Minibinder designs against a Bacteroidales lipoprotein

The starting design was a helical minibinder of 85 residues, set against a lipoprotein from Bacteroidales, possibly one domain of it. All structures here are models, and every binding outcome is a prediction drawn from the modeled complex.

Target sequence: MKQILYTLLCSIMIVGTISCGNSNKKKPASGDLSSKQKKELRQLAKKIKVKLEEKKNRIIKTINTPYGDNSTVYTFDGDKCIGYKETIAFTDAETAKKTHDGLKEVNDLSHTMKNLSVNGKILSYEYSQETIDGMYEGMTRAQVLEQIKKEIKQSEEFFK

Starting binder sequence: QTYLKLLKNKNPKEILKALTKLAKTLDPKYAVILEKFLVALLIFLEDDDDEDDLKFLASELEQFAKETNNEELMEFVNELKEYIQ

Binder helix 2 lay along the target helix bearing E105, V106, L109 and S110. Helix 3 ran through the middle of the interface, where binder E35 hydrogen-bonded to target S110 and T112, and binder V39 sat against target L8, G102, L103 and V106. Helix 4 faced the target's N-terminal region, with binder F56 touching target L5, Y6, L9, L33 and L41. Each design was made from, and compared with, the best one so far, called the baseline.

1. With D to N at position 53 and E to H at position 60, predicted binding was improved. Both sit in binder helix 4. D53 had rested against target K2, whereas N53 only grazed target M1, K2 and L5. H60 touched target F158, as E60 had. Removing two negative charges near a largely hydrophobic surface may have helped, though neither change was tested alone. This design became the baseline.

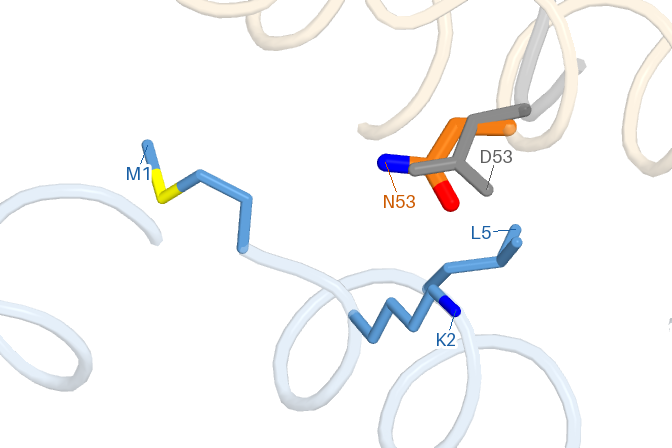
D to N at binder position 53 near target M1, K2 and L5, with the old side chain gray, the new one orange and target residues blue. These views use one predicted model apiece and draw its polar contacts as dashes; the discussion ignores those that don't recur across predictions.

2. Changing Y to H at position 30 and L to M at position 38, both in helix 3, left predicted binding essentially unchanged. Y30 had brushed target I18 and S19, and H30 made no lasting contact. The flexible M38 settled against target V106, which L38 had hardly reached. These small shifts seemed to matter little, and the baseline stayed.

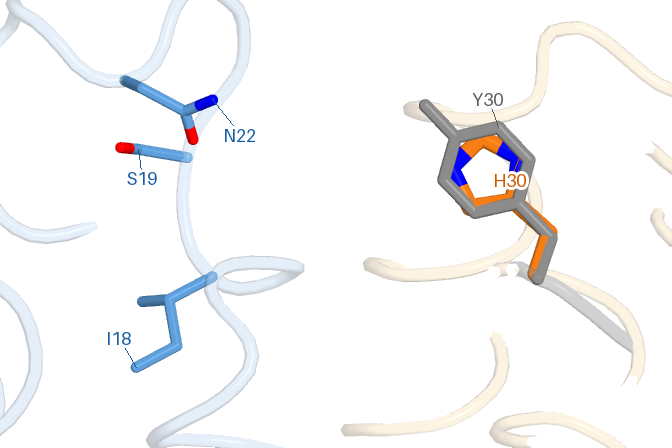
Y to H at binder position 30, with target I18, S19 and N22.

3. K to H at position 29 and E to K at position 46, in helix 3, made no clear difference to computed binding. H29 gave up the lysine's contact with target I18 but stayed on target M135 and hydrogen-bonded to its backbone. K46 turned a like-charge approach to target E105 into a salt bridge. Exposed polar pairs often gain little because they compete with water, which may apply here. Neither change was kept.

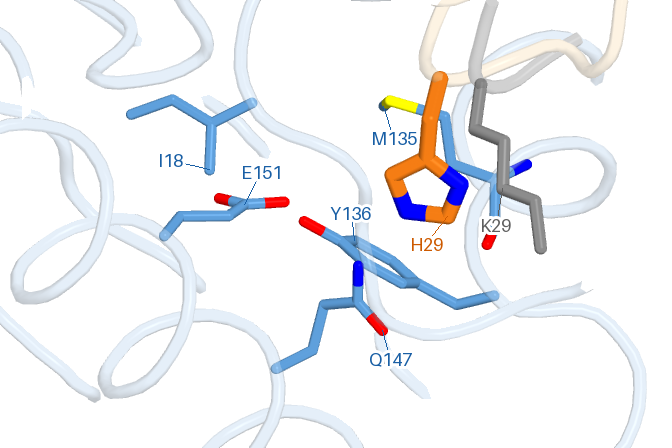
K to H at binder position 29, with target I18, M135, Y136, Q147 and E151.

4. The design with K to M at position 24 and S to E at position 59 was expected to be a weaker binder. In helix 2, M24 still touched target S110 but could not make the lysine's hydrogen bond to the target L109 backbone. In helix 4, S59 had only skimmed target A29, D32 and L33. E59 hydrogen-bonded to the backbone of the latter two, but brought its negative charge close to D32. Repulsion there was a plausible cost, and the design was dropped.

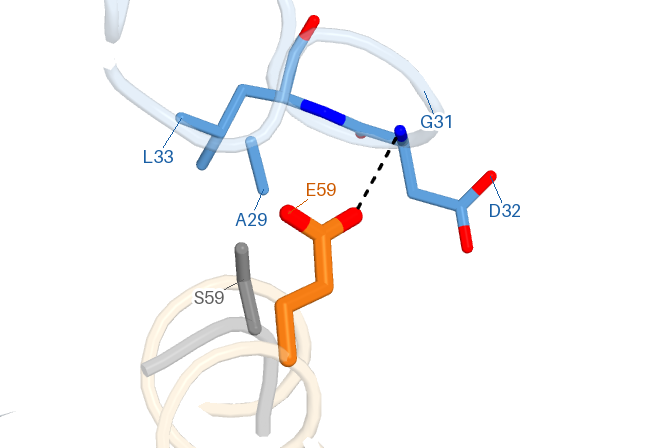
S to E at binder position 59, with target A29, G31, D32 and L33.

5. P to M at position 28 and F to I at position 56 were together expected to enhance affinity. In helix 3, P28 had touched only target G134, while the longer M28 also reached target T131 and M135. In helix 4, I56 traded the broad footprint of F56 for target K2 and L5. Binder K36 also gained packing against target L103 and Y125. The methionine's reach or a closer fit around the smaller isoleucine could account for the gain. Both changes entered the baseline.

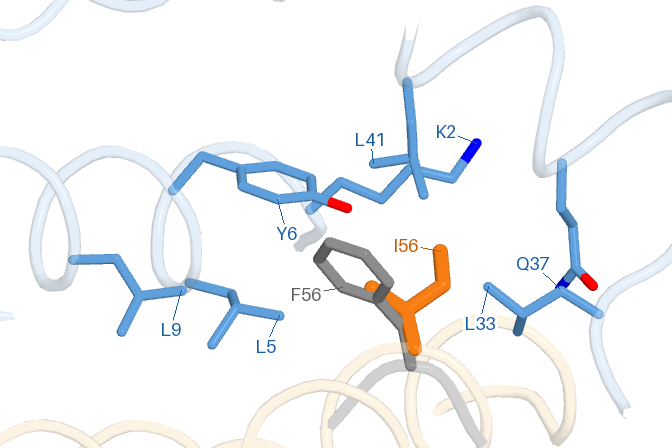
F to I at binder position 56, with target K2, L5, Y6, L9, L33, Q37 and L41.

6. Computed binding held roughly level with F to L at position 37 and L to R at position 42, both in helix 3. Position 37 stayed hydrophobic, but its contact moved from target L9 to I12. R42 lay against target E105, as the leucine had, and added a salt bridge. Pairing with this glutamate again came with no net gain, and the baseline was retained.

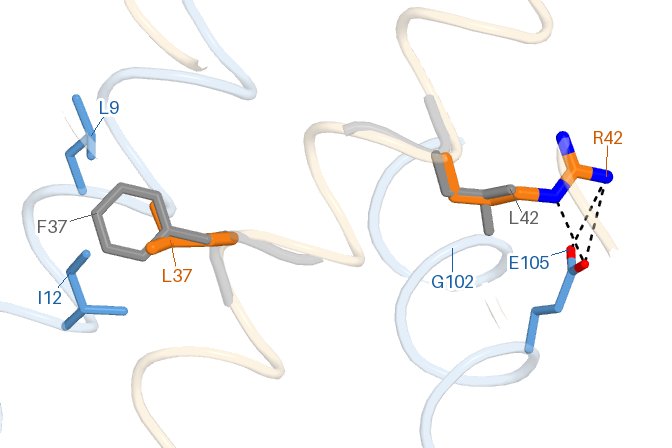
F to L at binder position 37 and L to R at 42, with target L9, I12, G102 and E105.

7. After T to N at position 20 and D to R at position 49, predicted binding was about the same. In helix 2, N20 kept the threonine's contact with target L109 but not S110, and binder K24 lost its backbone hydrogen bond to that leucine. In the loop after helix 3, R49 let go of target M1, which D49 had touched. These contacts appeared dispensable, but the changes were not adopted.

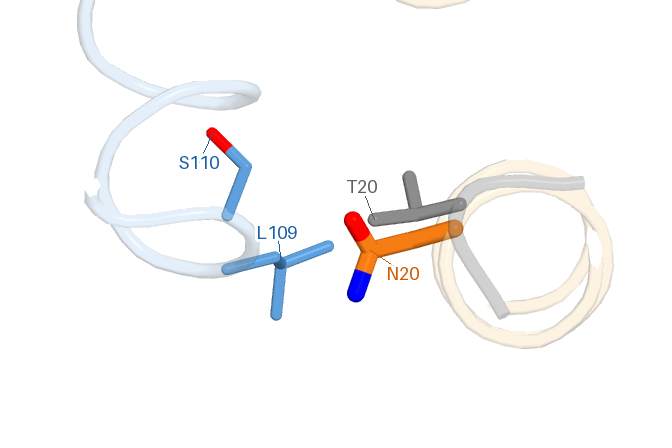
T to N at binder position 20, with target L109 and S110.

8. D to E at position 52 and Q to L at position 63, in helix 4, were not expected to alter affinity much. E52 lost the backbone hydrogen bond between D52 and target Q37, and gained a salt bridge to target K2 while approaching the like-charged target E40. Position 63 moved from target F158 to T17 and I18. Gains and losses may have cancelled, and the baseline stood.

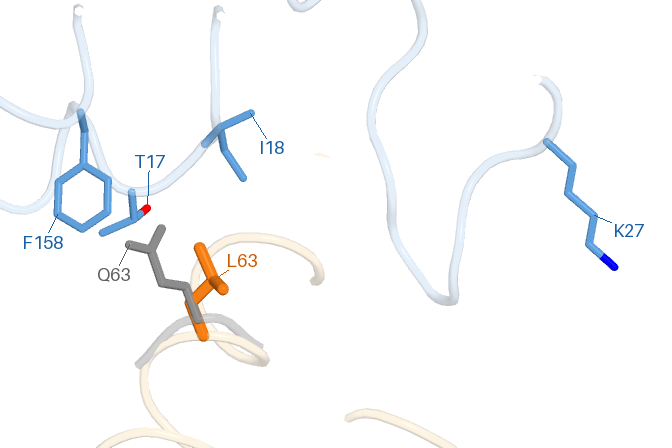
Q to L at binder position 63, with target T17, I18, K27 and F158.

9. Replacing D with N at position 47 and S with A at position 59 had no evident effect on predicted binding. In helix 3, the neutral N47 lost the aspartate's salt bridge to target K98 and touched target M1 instead. Position 59 shifted from target L33 to A29. Alanine, like serine, is small and uncharged, which may be why it was tolerated. The baseline remained.

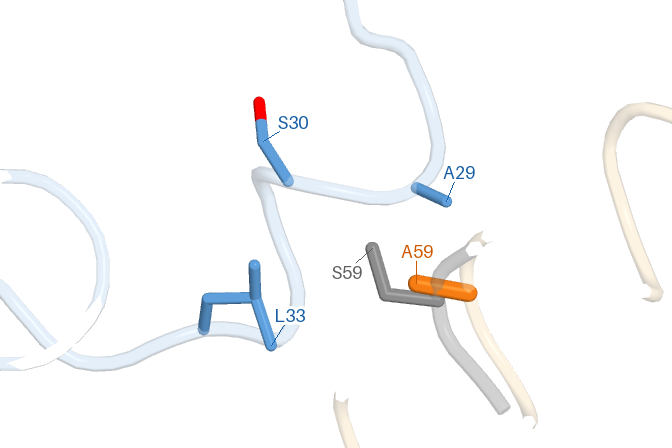
S to A at binder position 59, with target A29, S30 and L33.

10. With K to M at position 24 and I to V at position 33, computed binding stayed near the baseline. M24 again lacked the hydrogen bond to target L109, and rested on target S110 and T112. In helix 3, the shorter V33 kept target I12 and exchanged I14 for V15. Neither change was kept, but the tolerance of M24 pointed to E59 as the likelier problem in design 4.

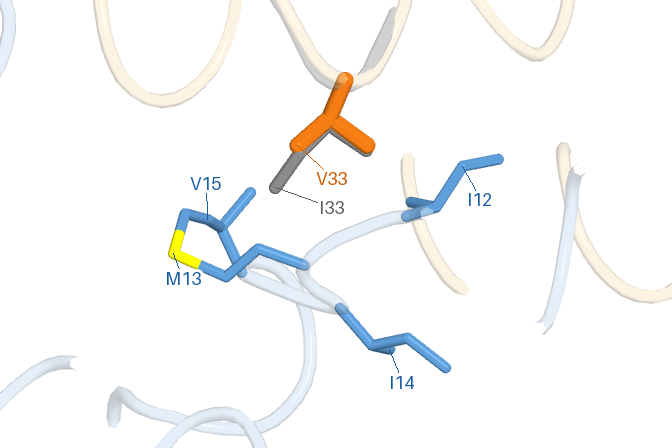
I to V at binder position 33, with target I12, M13, I14 and V15.

11. H to M at position 60 and Q to E at position 63, in helix 4, gave a design expected to bind about as well as the baseline. M60 lay against target L9 and F158 just as H60 had, suggesting that this hydrophobic patch accepted either. Position 63 left target F158 for A29. The changes were not carried forward.

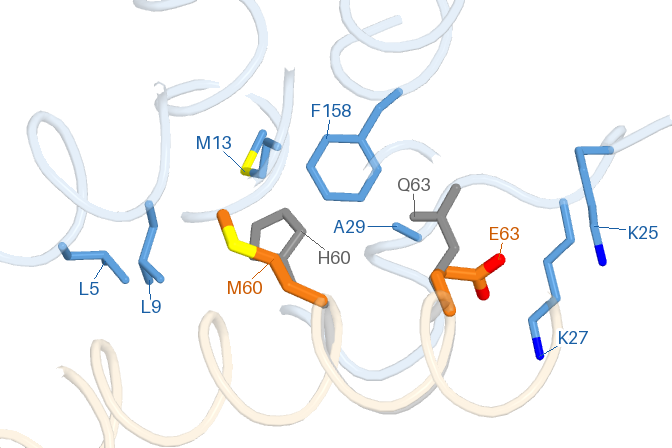
H to M at binder position 60 and Q to E at 63, with target L5, L9, M13, K25, K27, A29 and F158.

12. Computed binding went down sharply with L to A at position 16 and E to T at position 35. In helix 2, L16 had covered target V106 and L109, whereas A16 scarcely reached the latter. In helix 3, T35 kept target V106 but lost the glutamate's hydrogen bonds to target S110 and T112. Binder T20, K24 and M28 also lost contacts. Shortening both side chains probably loosened the hold on this target helix, though their shares could not be separated. The design was rejected.

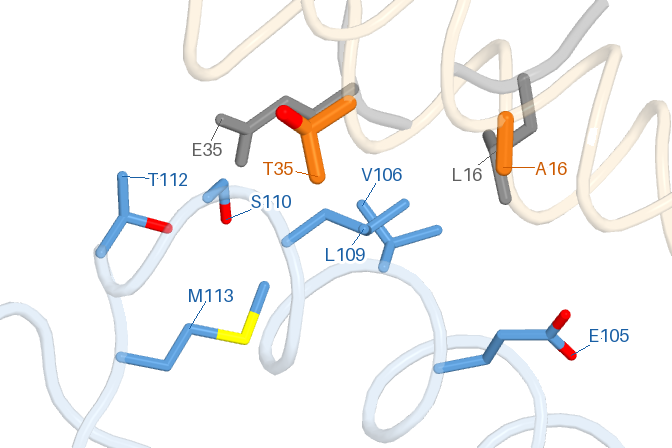
E to T at binder position 35 and L to A at 16, with target E105, V106, L109, S110, T112 and M113.

13. D to L at position 49 and E to Q at position 62 were expected to reduce affinity greatly. The loop residue L49 lost the aspartate's contact with target M1, but so had R49 without harm. In helix 4, position 62 merely went from grazing target A29 to grazing D32. Farther off, binder M28 lost target M135, and binder K36 lost packing against target L103 and Y125. The local contacts did not explain the drop, and the baseline was kept.

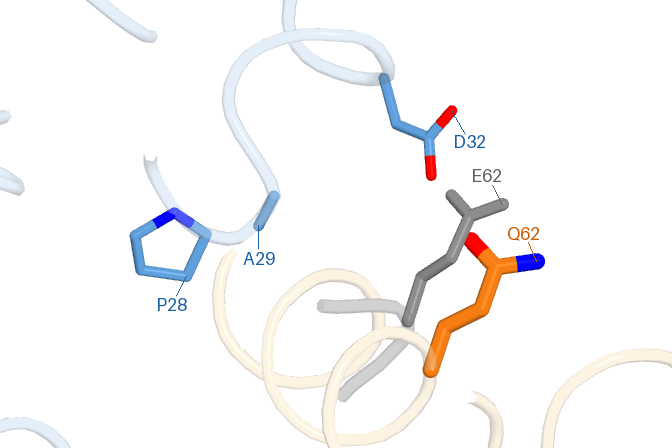
E to Q at binder position 62, with target P28, A29 and D32.

14. With M to W at position 28 and F to W at position 64, predicted binding was strongly reduced. The binder could not be placed reliably, so its new contacts were unknown. M28 had fitted against target T131, G134 and M135, while F64 in helix 4 had no stable target contact. A bulky indole might have crowded the first site or disturbed the binder's own packing at the second. Both changes were discarded.

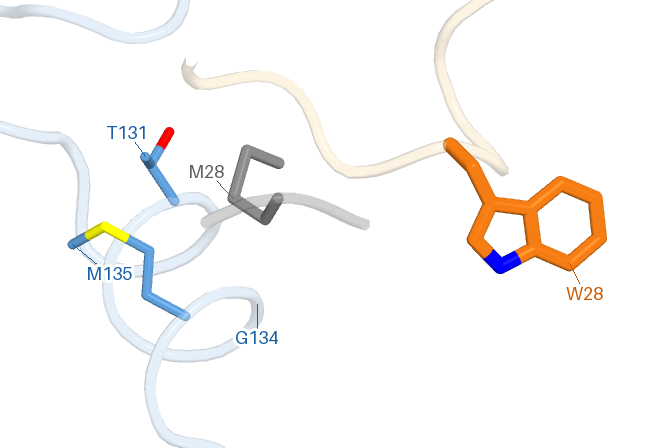
M to W at binder position 28, overlaid on the earlier design's pose, with target T131, G134 and M135.

15. K to R at position 24 and K to L at position 66 left predicted binding much as it was. R24, another long hydrogen-bond donor, preserved the bond to the target L109 backbone. In helix 4, L66 just brushed target K27, where the lysine had made no consistent contact. With the interface little altered, the baseline stayed.

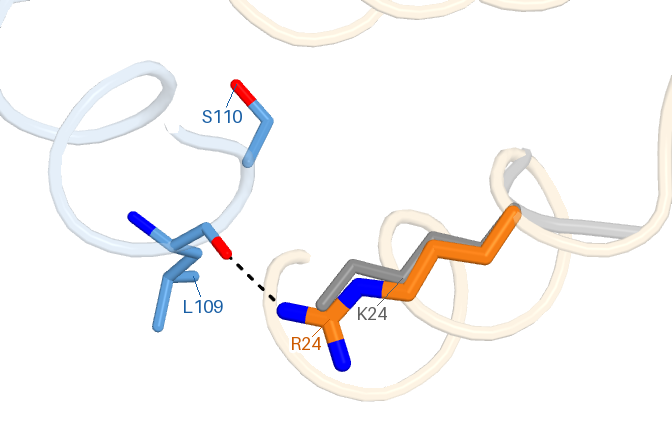
K to R at binder position 24, with target L109 and S110.

The best design overall was design 5, which carried N53, H60, M28 and I56. It was expected to be a stronger binder than the starting design, and its interface was modeled with confidence.

Final binder sequence: QTYLKLLKNKNPKEILKALTKLAKTLDMKYAVILEKFLVALLIFLEDDDDEDNLKILASHLEQFAKETNNEELMEFVNELKEYIQ

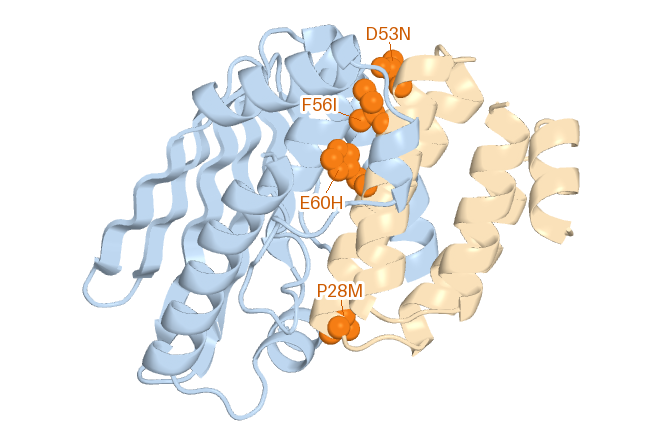
The final complex, with the target pale blue, the binder pale orange and the side chains that differ from the start as orange spheres.

The predictions favored keeping a hydrophobic side chain as large as leucine at binder position 16, against target V106 and L109, together with glutamate at 35 to reach target S110 and T112. Binder V32, K36 and V39 also lay at the heart of the modeled interface, around target L8, L103, Y125 and Y127, but were never varied. The gains came with flexible methionine at binder position 28 paired with isoleucine at 56, and with neutral residues replacing the acids at 53 and 60. Position 59 appeared to suit a small, uncharged residue, while 24 accepted lysine, arginine or methionine.

Added salt bridges to target E105 came with no predicted benefit. The predictions argued against an acid at binder position 59 beside target D32, shortening 16 and 35 together, tryptophans at 28 and 64 together, and, for unclear reasons, leucine at 49 combined with glutamine at 62.